Scientist: The target is a HEAT repeat domain-containing protein from Prevotella.

Target sequence: MTAVETACADHWAARLARSHGAAEIDALCVECTGNEGLMNMVYQLMDSDDSRTATNALWLLNHLPKSEDVWLETHRADLIARTVAEEVSGRRRMLLCLVSRLPFGADDVRIDLLNFCFDHALQPRETAACRALCVKLAYELCRHYPELLRELHITLREMMLDPLPPSVASAVMSVKRHLPKTWKV

Starting minibinder: MSRRLFERFLALIREASKRNPEEASRIEAIFLAFIKASGGSSPEEVKSASDFMQRVVRRAERR

The predicted pose of the binder on its target:
């Protein structure tokens, strides 16, 4: 890494560390949008030793417009790996939001992510936001394979045996609309 | 596909067949879906596939 690149990374790290709200993060996001080098540098700042810098880098990436989804896809494998390994609830939610922007075709079933989604959708200690994202993402992973969709259906029935937070219930109902009507609820 | 994953699959099929043919058929179908979808057989993929199929077996045992 060159001296110029290091100075640029240090400058952005300092700006992220002192950002306190959405307006500041949006401004930084606008500045780096369309600039692959800056977006890659912000991506690397998720690994900062300073947790505020790391978390705000992740927050910035969540604000990237849809036009950057092609760039986001270049980090697909790493984003999925980060998501399944993330132990901090707020960071996990933001990573799930990023992964949810990725397309999932018939060849894109990461089984570790599938297990993660099933495990966390069923986990009452997981936040409602993460559980809802996991339900929706599980559908995207399963939808090309009737056998996997049937397992998702059974899991959704299991979830409904107990009261659900409103956002989780909404996600469950949304996914159920895509399932075959012949499957009993 | 790794020999380890295939051996794990055969073990699960054997267990499911003792309960009923529908459970064995479901485990087989899930296994085939994972072969088609993942394309790999790294130790991490084998573990993940085994964990998912075991979820199905454990649910059947509770019935």
């Amino acid at each position: 890494m060159t001296a110029v690149e290091t100075a640029c990374a240090d400058h952005w790290a300092a700006r992220l560390a002192r950002s306190h709200g959405a307006a500041e993060i949006d401004a930084l996001c606008v500045e780096c949008t369309g600039n692959e080098g800056l977006m890659n540098m912000v991506y690397q700042l998720m690994d900062s030793d300073d947790s505020r810098t790391a978390t705000n880098a992740l927050w910035l990436l969540n604000h990237l417009p849809k036009s950057e989804d092609v760039w986001l896809e270049t980090h697909r494998a790493d984003l999925i790996a980060r998501t399944v390994a993330e132990e901090v609830s707020g960071r996990r939610r933001m990573l799930l939001c990023l992964v949810s922007r990725l397309p999932f075709g018939a060849d894109d079933v990461r089984i570790d992510l599938l297990n993660f989604c099933f495990d966390h959708a069923l986990q009452p200690r997981e936040t409602a936001a993460c559980r809802a994202l996991c339900v929706k993402l599980a559908y995207e992973l399963c939808r090309h394979y009737p056998e996997l969709l049937r397992e998702l259906h059974i899991t959704l029935r299991e979830m409904m045996l107990d009261p659900l937070p409103p956002s989780v219930a909404s996600a469950v109902m949304s996914v159920k609309r895509h399932l075959p009507k012949t499957w009993k609820v | 596909m790794s020999r380890r994953l295939f051996e794990r699959f055969l073990a699960l099929i054997r267990e499911a067949s003792k309960r009923n043919p529908e459970e064995a058929s479901r485990i087989e179908a899930i296994f085939l879906a994972f072969i088609k979808a993942s394309g790999g057989s790294s130790p991490e993929e084998v573990k993940s596939a085994s964990d998912f199929m075991q979820r199905v077996v454990r649910r059947a045992e509770r019935r």

All structures and changes in binding here are predictions, not measurements.

What happens when the binder takes the swaps A29H and D51H?

Colleague: Computed binding goes up sharply, and this variant becomes the template, the design that further swaps build on. In binder helix 3, Asp51 only grazed the target's Asn115, whereas His51 rests against it. In helix 2, Ala29 lay against target Glu147, but His29 has no lasting partner. The binder also shifts: its Arg3 gains a salt bridge to target Asp107 and its Phe6 meets target Val109 and Tyr145, while helix 2 loses contacts with target Glu151 and Tyr145. Removing a negative charge near target Asp119 may help, though neither swap can be credited alone.

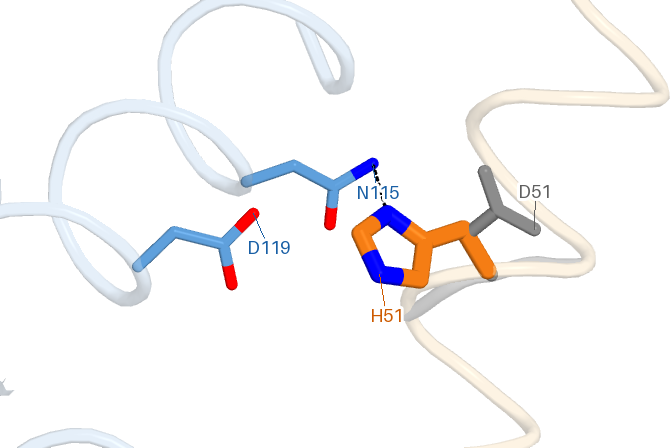
D51H beside target Asn115 and Asp119, with the old side chain in gray, the new one in orange and target residues in blue. These views use one predicted model apiece and draw its polar contacts as dashes; the text counts only contacts that most of the models share.

Scientist: What about R55L and R59H, both in helix 3?

Colleague: The pair is predicted to impair binding severely. In the template, Arg55 lies on target Phe118 and forms a salt bridge with Asp119. The binder's Arg59 pairs with target Glu151 and Glu158, touches Ile154 and hydrogen-bonds to Thr155. The variant has no reliable placement, so its contacts are unknown. Leucine is uncharged and histidine mostly so, which suggests that this acidic surface misses the positive charges.

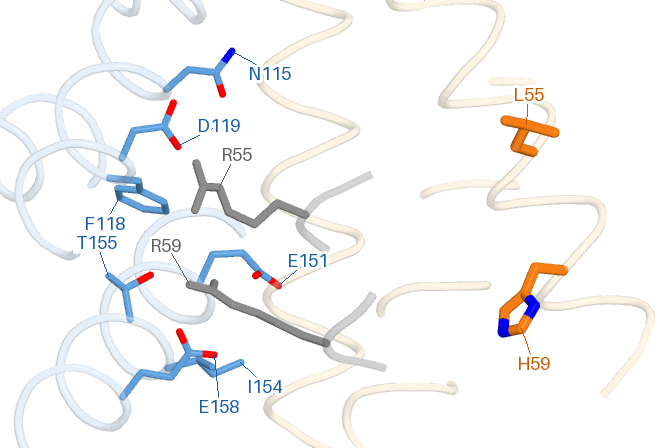
R55L and R59H laid onto the template's pose, near target Phe118, Asp119, Glu151 and Glu158.

Scientist: How does A49W with R63Y fare?

Colleague: Computed binding is essentially unchanged, so the template stays. Binder Ala49, in helix 3, only brushed target Ile111; now both Trp49 and the binder's Phe52 sit against it. At the binder's tail, Arg63 grazed target Ile154, and Tyr63 holds no stable contact. The added hydrophobic contact brings no net gain in this pairing.

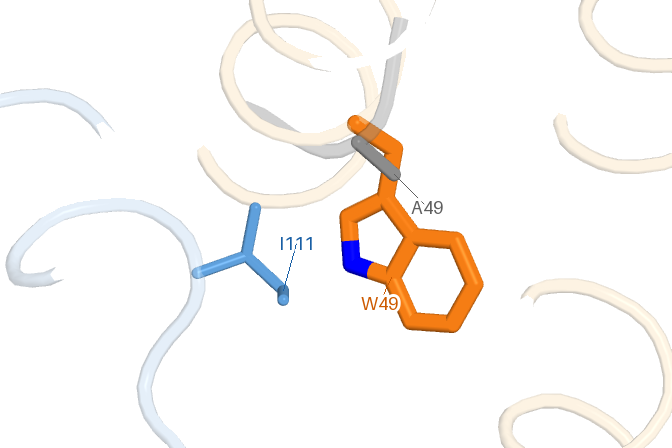
A49W next to target Ile111.

Scientist: Suppose helix 3 gets R55V and R59L.

Colleague: That variant is strongly disfavored by the calculation, and it cannot be placed with confidence. Valine and leucine are hydrophobic, but neither can replace the arginines' salt bridges to target Asp119, Glu151 and Glu158. Offering nonpolar surface to target Phe118 and Ile154 is apparently not enough.

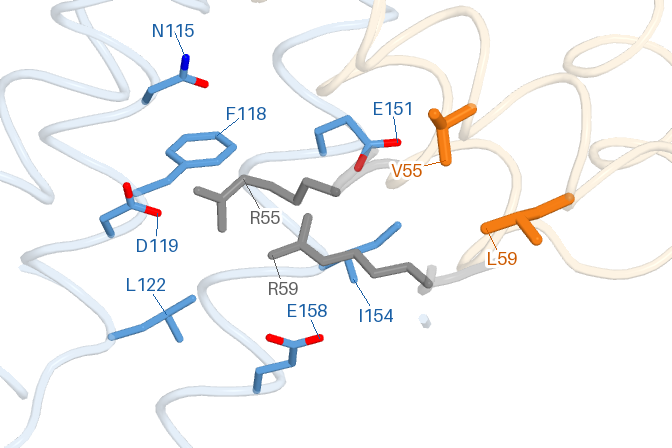
R55V and R59L overlaid on the template's pose, with target Phe118, Asp119, Glu151 and Ile154.

Scientist: And I13K together with R55W?

Colleague: It is predicted to bind far more weakly, with no dependable pose. Ile13, in binder helix 1, only skimmed target Glu147, Leu148 and Glu151. Tryptophan at binder position 55 could in principle stack on target Phe118, but it cannot form a salt bridge with Asp119. I suspect the loss of Arg55, although the lysine may contribute.

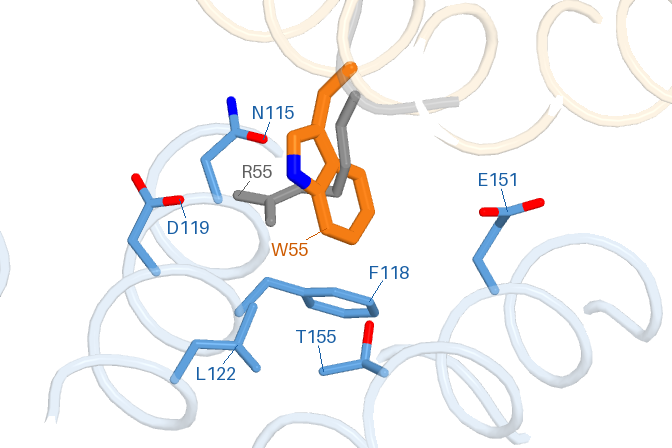
R55W among target residues including Asn115, Phe118, Asp119 and Leu122.

Scientist: What do L10H and R62S do?

Colleague: Computed binding drops steeply. Leu10, in binder helix 1, nestled against target Tyr145, Glu147 and Leu148, and Arg62, in helix 3, paired with target Glu158. Neither replacement keeps a regular partner. The binder moves, losing its Arg3 and Phe6 contacts, while its Ile30 meets target Glu147 and Glu151 and its Arg26 approaches the like charge of target Arg150. Losing the leucine's packing, the salt bridge or both could be responsible.

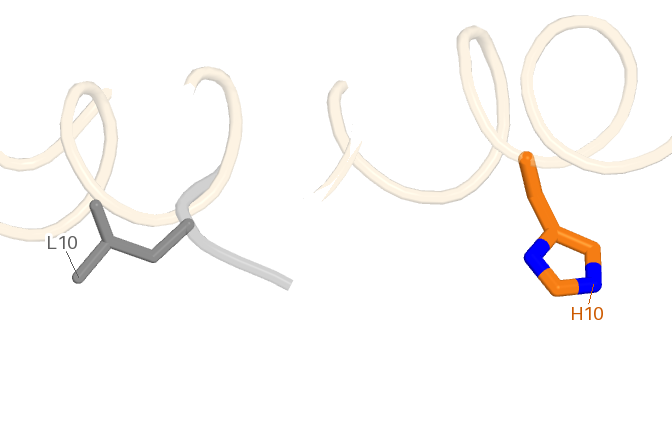
L10H, with the old binder laid onto the new pose and no target residue near enough to draw.

Scientist: Where do I13R and V56I lead?

Colleague: This variant outperforms the template in silico and takes its place. In helix 3, Ile56 leans on target Glu151 as valine did, perhaps filling the space better with its extra carbon. Binder Arg13 has no persistent contact, where isoleucine had faint ones. The pose shifts, bringing binder His29 and Ile30 onto target Glu147 and binder Arg26 near target Arg150. The binder's Arg3 and Phe6 contacts disappear here too, so they seem dispensable. Which swap brings the gain is unresolved.

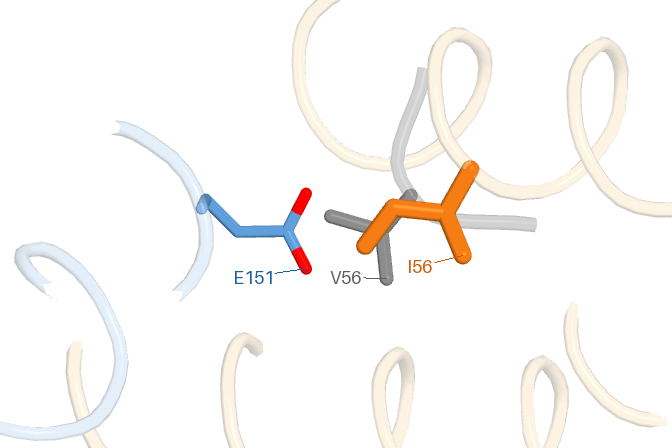
V56I alongside target Glu151.

Scientist: How about S48E with R62S?

Colleague: Computed binding goes down, and neither swap is kept. Ser48, in binder helix 3, touched target Ile111 and had a backbone hydrogen bond with Asn115. Glu48 retains both, adding another hydrogen bond to Asn115 and contact with target Asp112. However, binder Phe52 loses its backbone hydrogen bond with that asparagine, and Ser62 gives up the arginine's light touch on target Glu158. Placing a carboxylate beside Asp112 may cost more than the new bond returns.

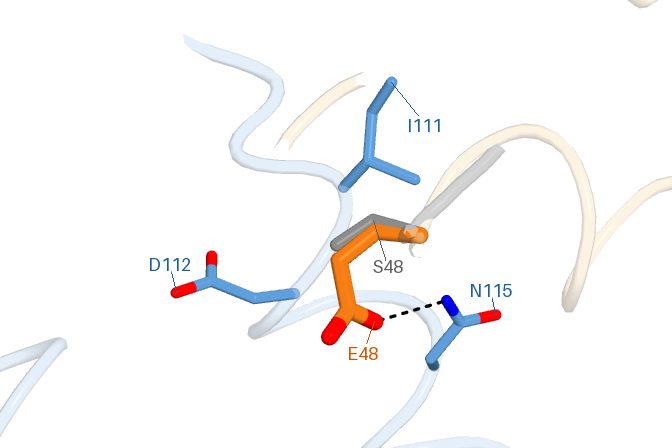
S48E with target Ile111, Asp112 and Asn115.

Scientist: What comes of the adjacent swaps S48P and A49G?

Colleague: The calculation disfavors them heavily and yields no trustworthy pose. In the template, this stretch meets target Ile111 and Asn115. Proline lacks a backbone amide hydrogen and glycine makes helices more flexible, so together they may unsettle this part of helix 3.

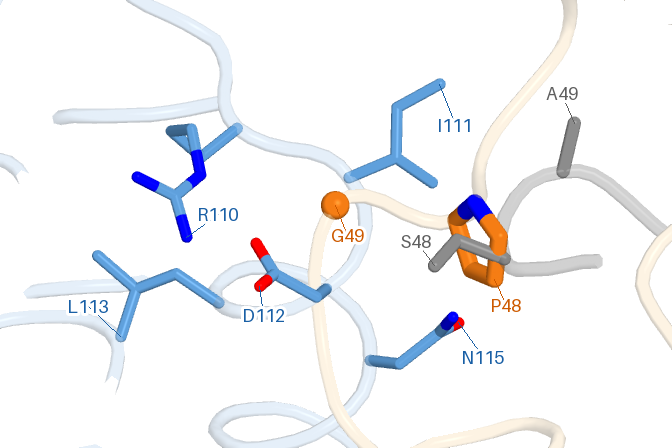
S48P and A49G laid onto the template's pose, near target Ile111, Asp112 and Asn115.

Scientist: And S48R with A49L, at the same positions?

Colleague: They are predicted to weaken binding greatly, and the binder's placement becomes uncertain. Two small side chains by target Ile111 become large ones, so crowding is plausible. Since binder position 49 accepted tryptophan on an earlier template, Arg48 is the likelier cause, but it is not tested alone.

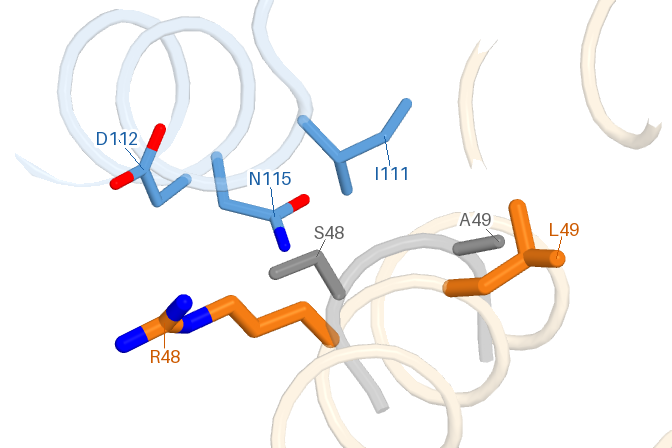
S48R and A49L beside target Ile111, Asp112 and Asn115.

Scientist: In helix 2, what is the effect of R26Q and F34H?

Colleague: The variant underperforms badly in silico, without a convincing pose. Binder Phe34 sat in a hydrophobic patch formed by target Ile111, Leu114 and Leu148, which probably suits the more polar histidine poorly. Binder Arg26 touched target Ile154 and lay near Arg150. Any relief of that charge repulsion by glutamine fails to rescue the pair.

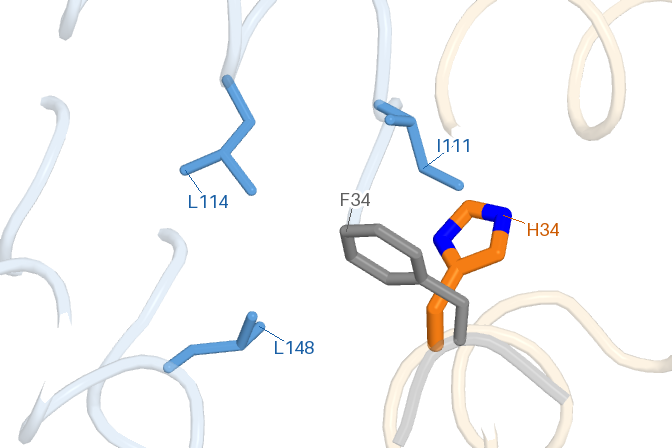
F34H overlaid on the template's pose, with target Ile111, Leu114 and Leu148.

Scientist: What if the swaps are A33M and R59Y?

Colleague: Predicted binding is much weaker, and again no pose is reliable. Ala33, in helix 2, lay against target Glu147, where methionine might not fit. Tyrosine at binder position 59 might still cover target Ile154, but it cannot reproduce the arginine's salt bridge with Glu151. Either change could account for the drop.

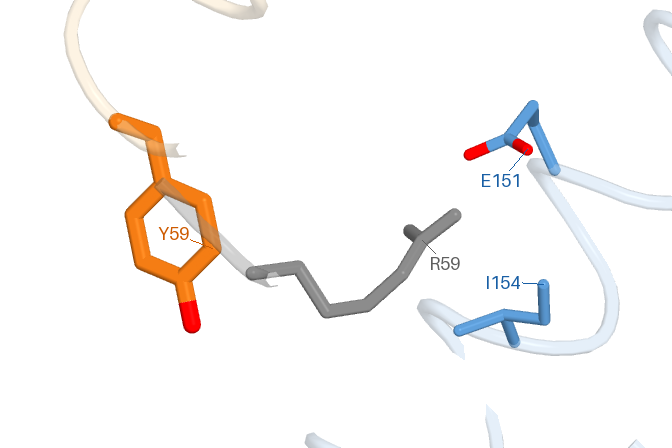
R59Y laid onto the template's pose, next to target Glu151 and Ile154.

Scientist: How do R14E and H29D turn out?

Colleague: They are favored by the calculation, and both join the template. Position 14, in binder helix 1, has no lasting target contact before or after. Binder Asp29 rests on target Glu147 as histidine did, and binder Phe52 loses contact with target Leu148. These contacts don't explain the gain, especially with two acidic residues now side by side.

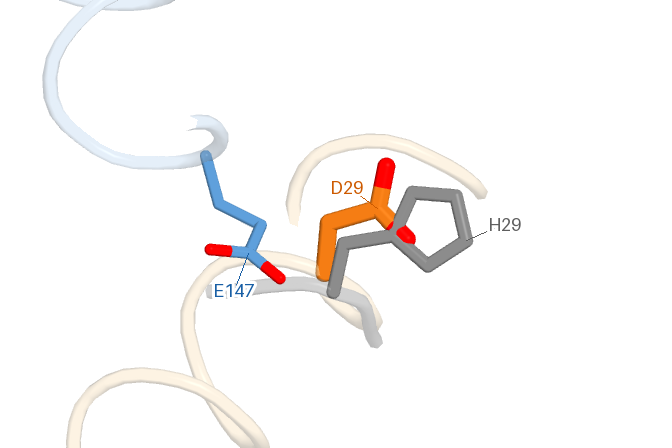
H29D beside target Glu147.

Scientist: What about R19Q with F34A?

Colleague: Computed binding falls a long way. Binder position 19 has no regular partner in either form. Binder Ala34 touches target Val109 but loses the ring's contacts with Ile111, Leu114 and Leu148. Although binder Phe52 regains target Leu148, binder Asp29 and Ala37 come away from target Glu147 and Tyr145, respectively. Together with the F34H variant, this suggests that the patch needs a large hydrophobic side chain.

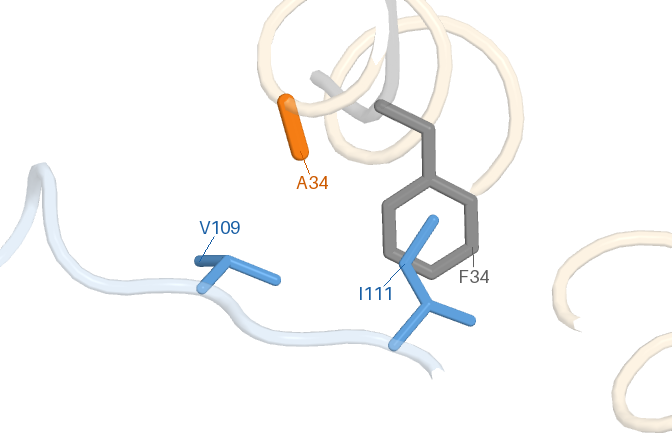
F34A near target Val109 and Ile111, with the old binder laid onto the new pose.

Scientist: What happens with S25Q and R26K in helix 2?

Colleague: The variant is predicted to bind about as tightly as the template, which is retained. Neither serine nor glutamine at binder position 25 engages the target consistently. Binder Lys26 keeps a positive charge near target Arg150, so any repulsion presumably persists.

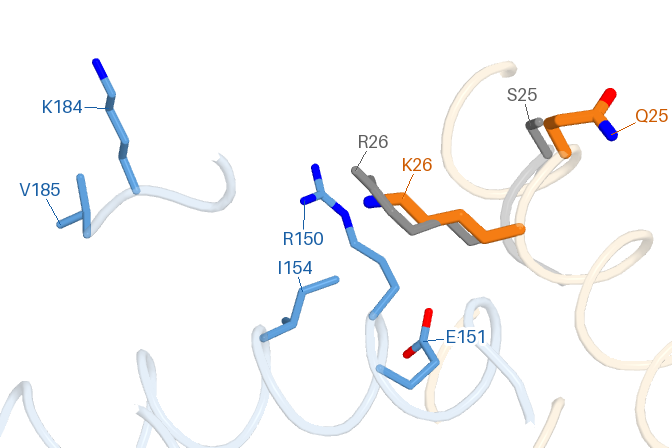
S25Q and R26K with target residues including Arg150, Glu151 and Ile154.

Scientist: And S25Q paired with E28T?

Colleague: That combination is predicted to impair binding and is not carried forward. Neither helix 2 position has a stable target contact before or after, yet binder Ile30 loses touch with target Glu151. Because S25Q also appears in a neutral variant, I suspect E28T. Threonine suits helices less well than glutamate, so the effect may be indirect.

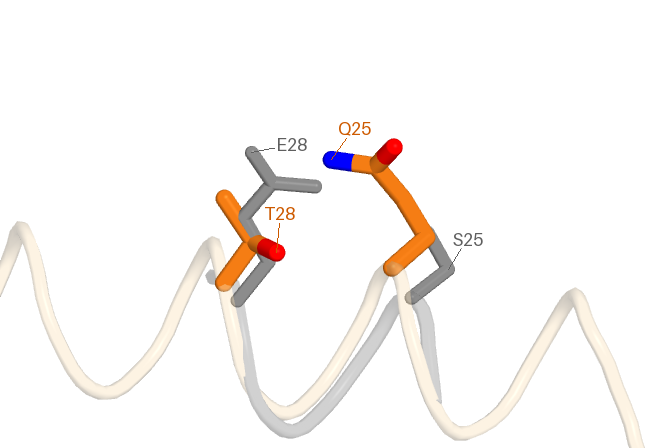
S25Q and E28T, with no target residue close enough to show.

Scientist: Which design comes out best overall?

Colleague: The template carrying I13R, R14E, A29D, D51H and V56I relative to the start. It is predicted to bind far more tightly than the starting design, and its interface is modelled with confidence.

Its sequence: MSRRLFERFLALREEASKRNPEEASRIEDIFLAFIKASGGSSPEEVKSASHFMQRIVRRAERR

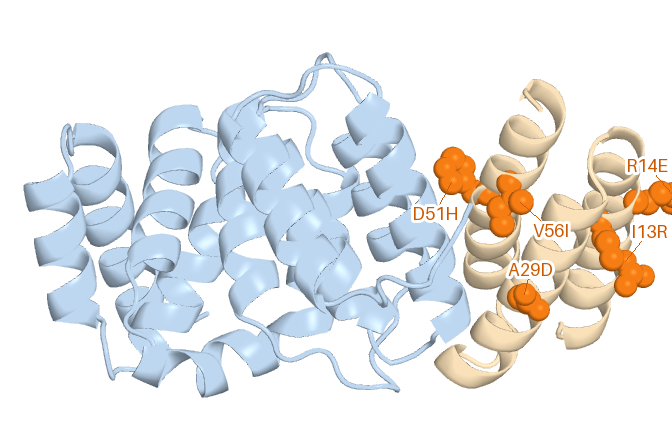
The whole final complex, with the target in pale blue, the binder in pale orange and side chains that differ from the start as orange spheres.

Scientist: So what does this target want from a binder?

Colleague: The predictions favor hydrophobic packing flanked by positive charges, supplied by helices 2 and 3. Binder Phe34 covers target Ile111, Leu114 and Leu148, and binder Phe52 lies on target Leu114 and Phe118. Around them, the binder's Ile30 and Ile56 rest on target Glu151, while its small Ala33 and Ala37 meet target Tyr145. Arginines at binder positions 55, 59 and 62 pair with target Asp119, Glu151 and Glu158, respectively. Near target Asn115, the favored binder has a small Ser48 and a histidine at 51 that also hydrogen-bonds to target Asp119.

The swaps come in pairs, so lessons about single positions remain inferences. Still, the predictions argue against shrinking binder Phe34 or making it polar, replacing the interface arginines of helix 3 with uncharged residues, and putting a long charged side chain or proline at position 48.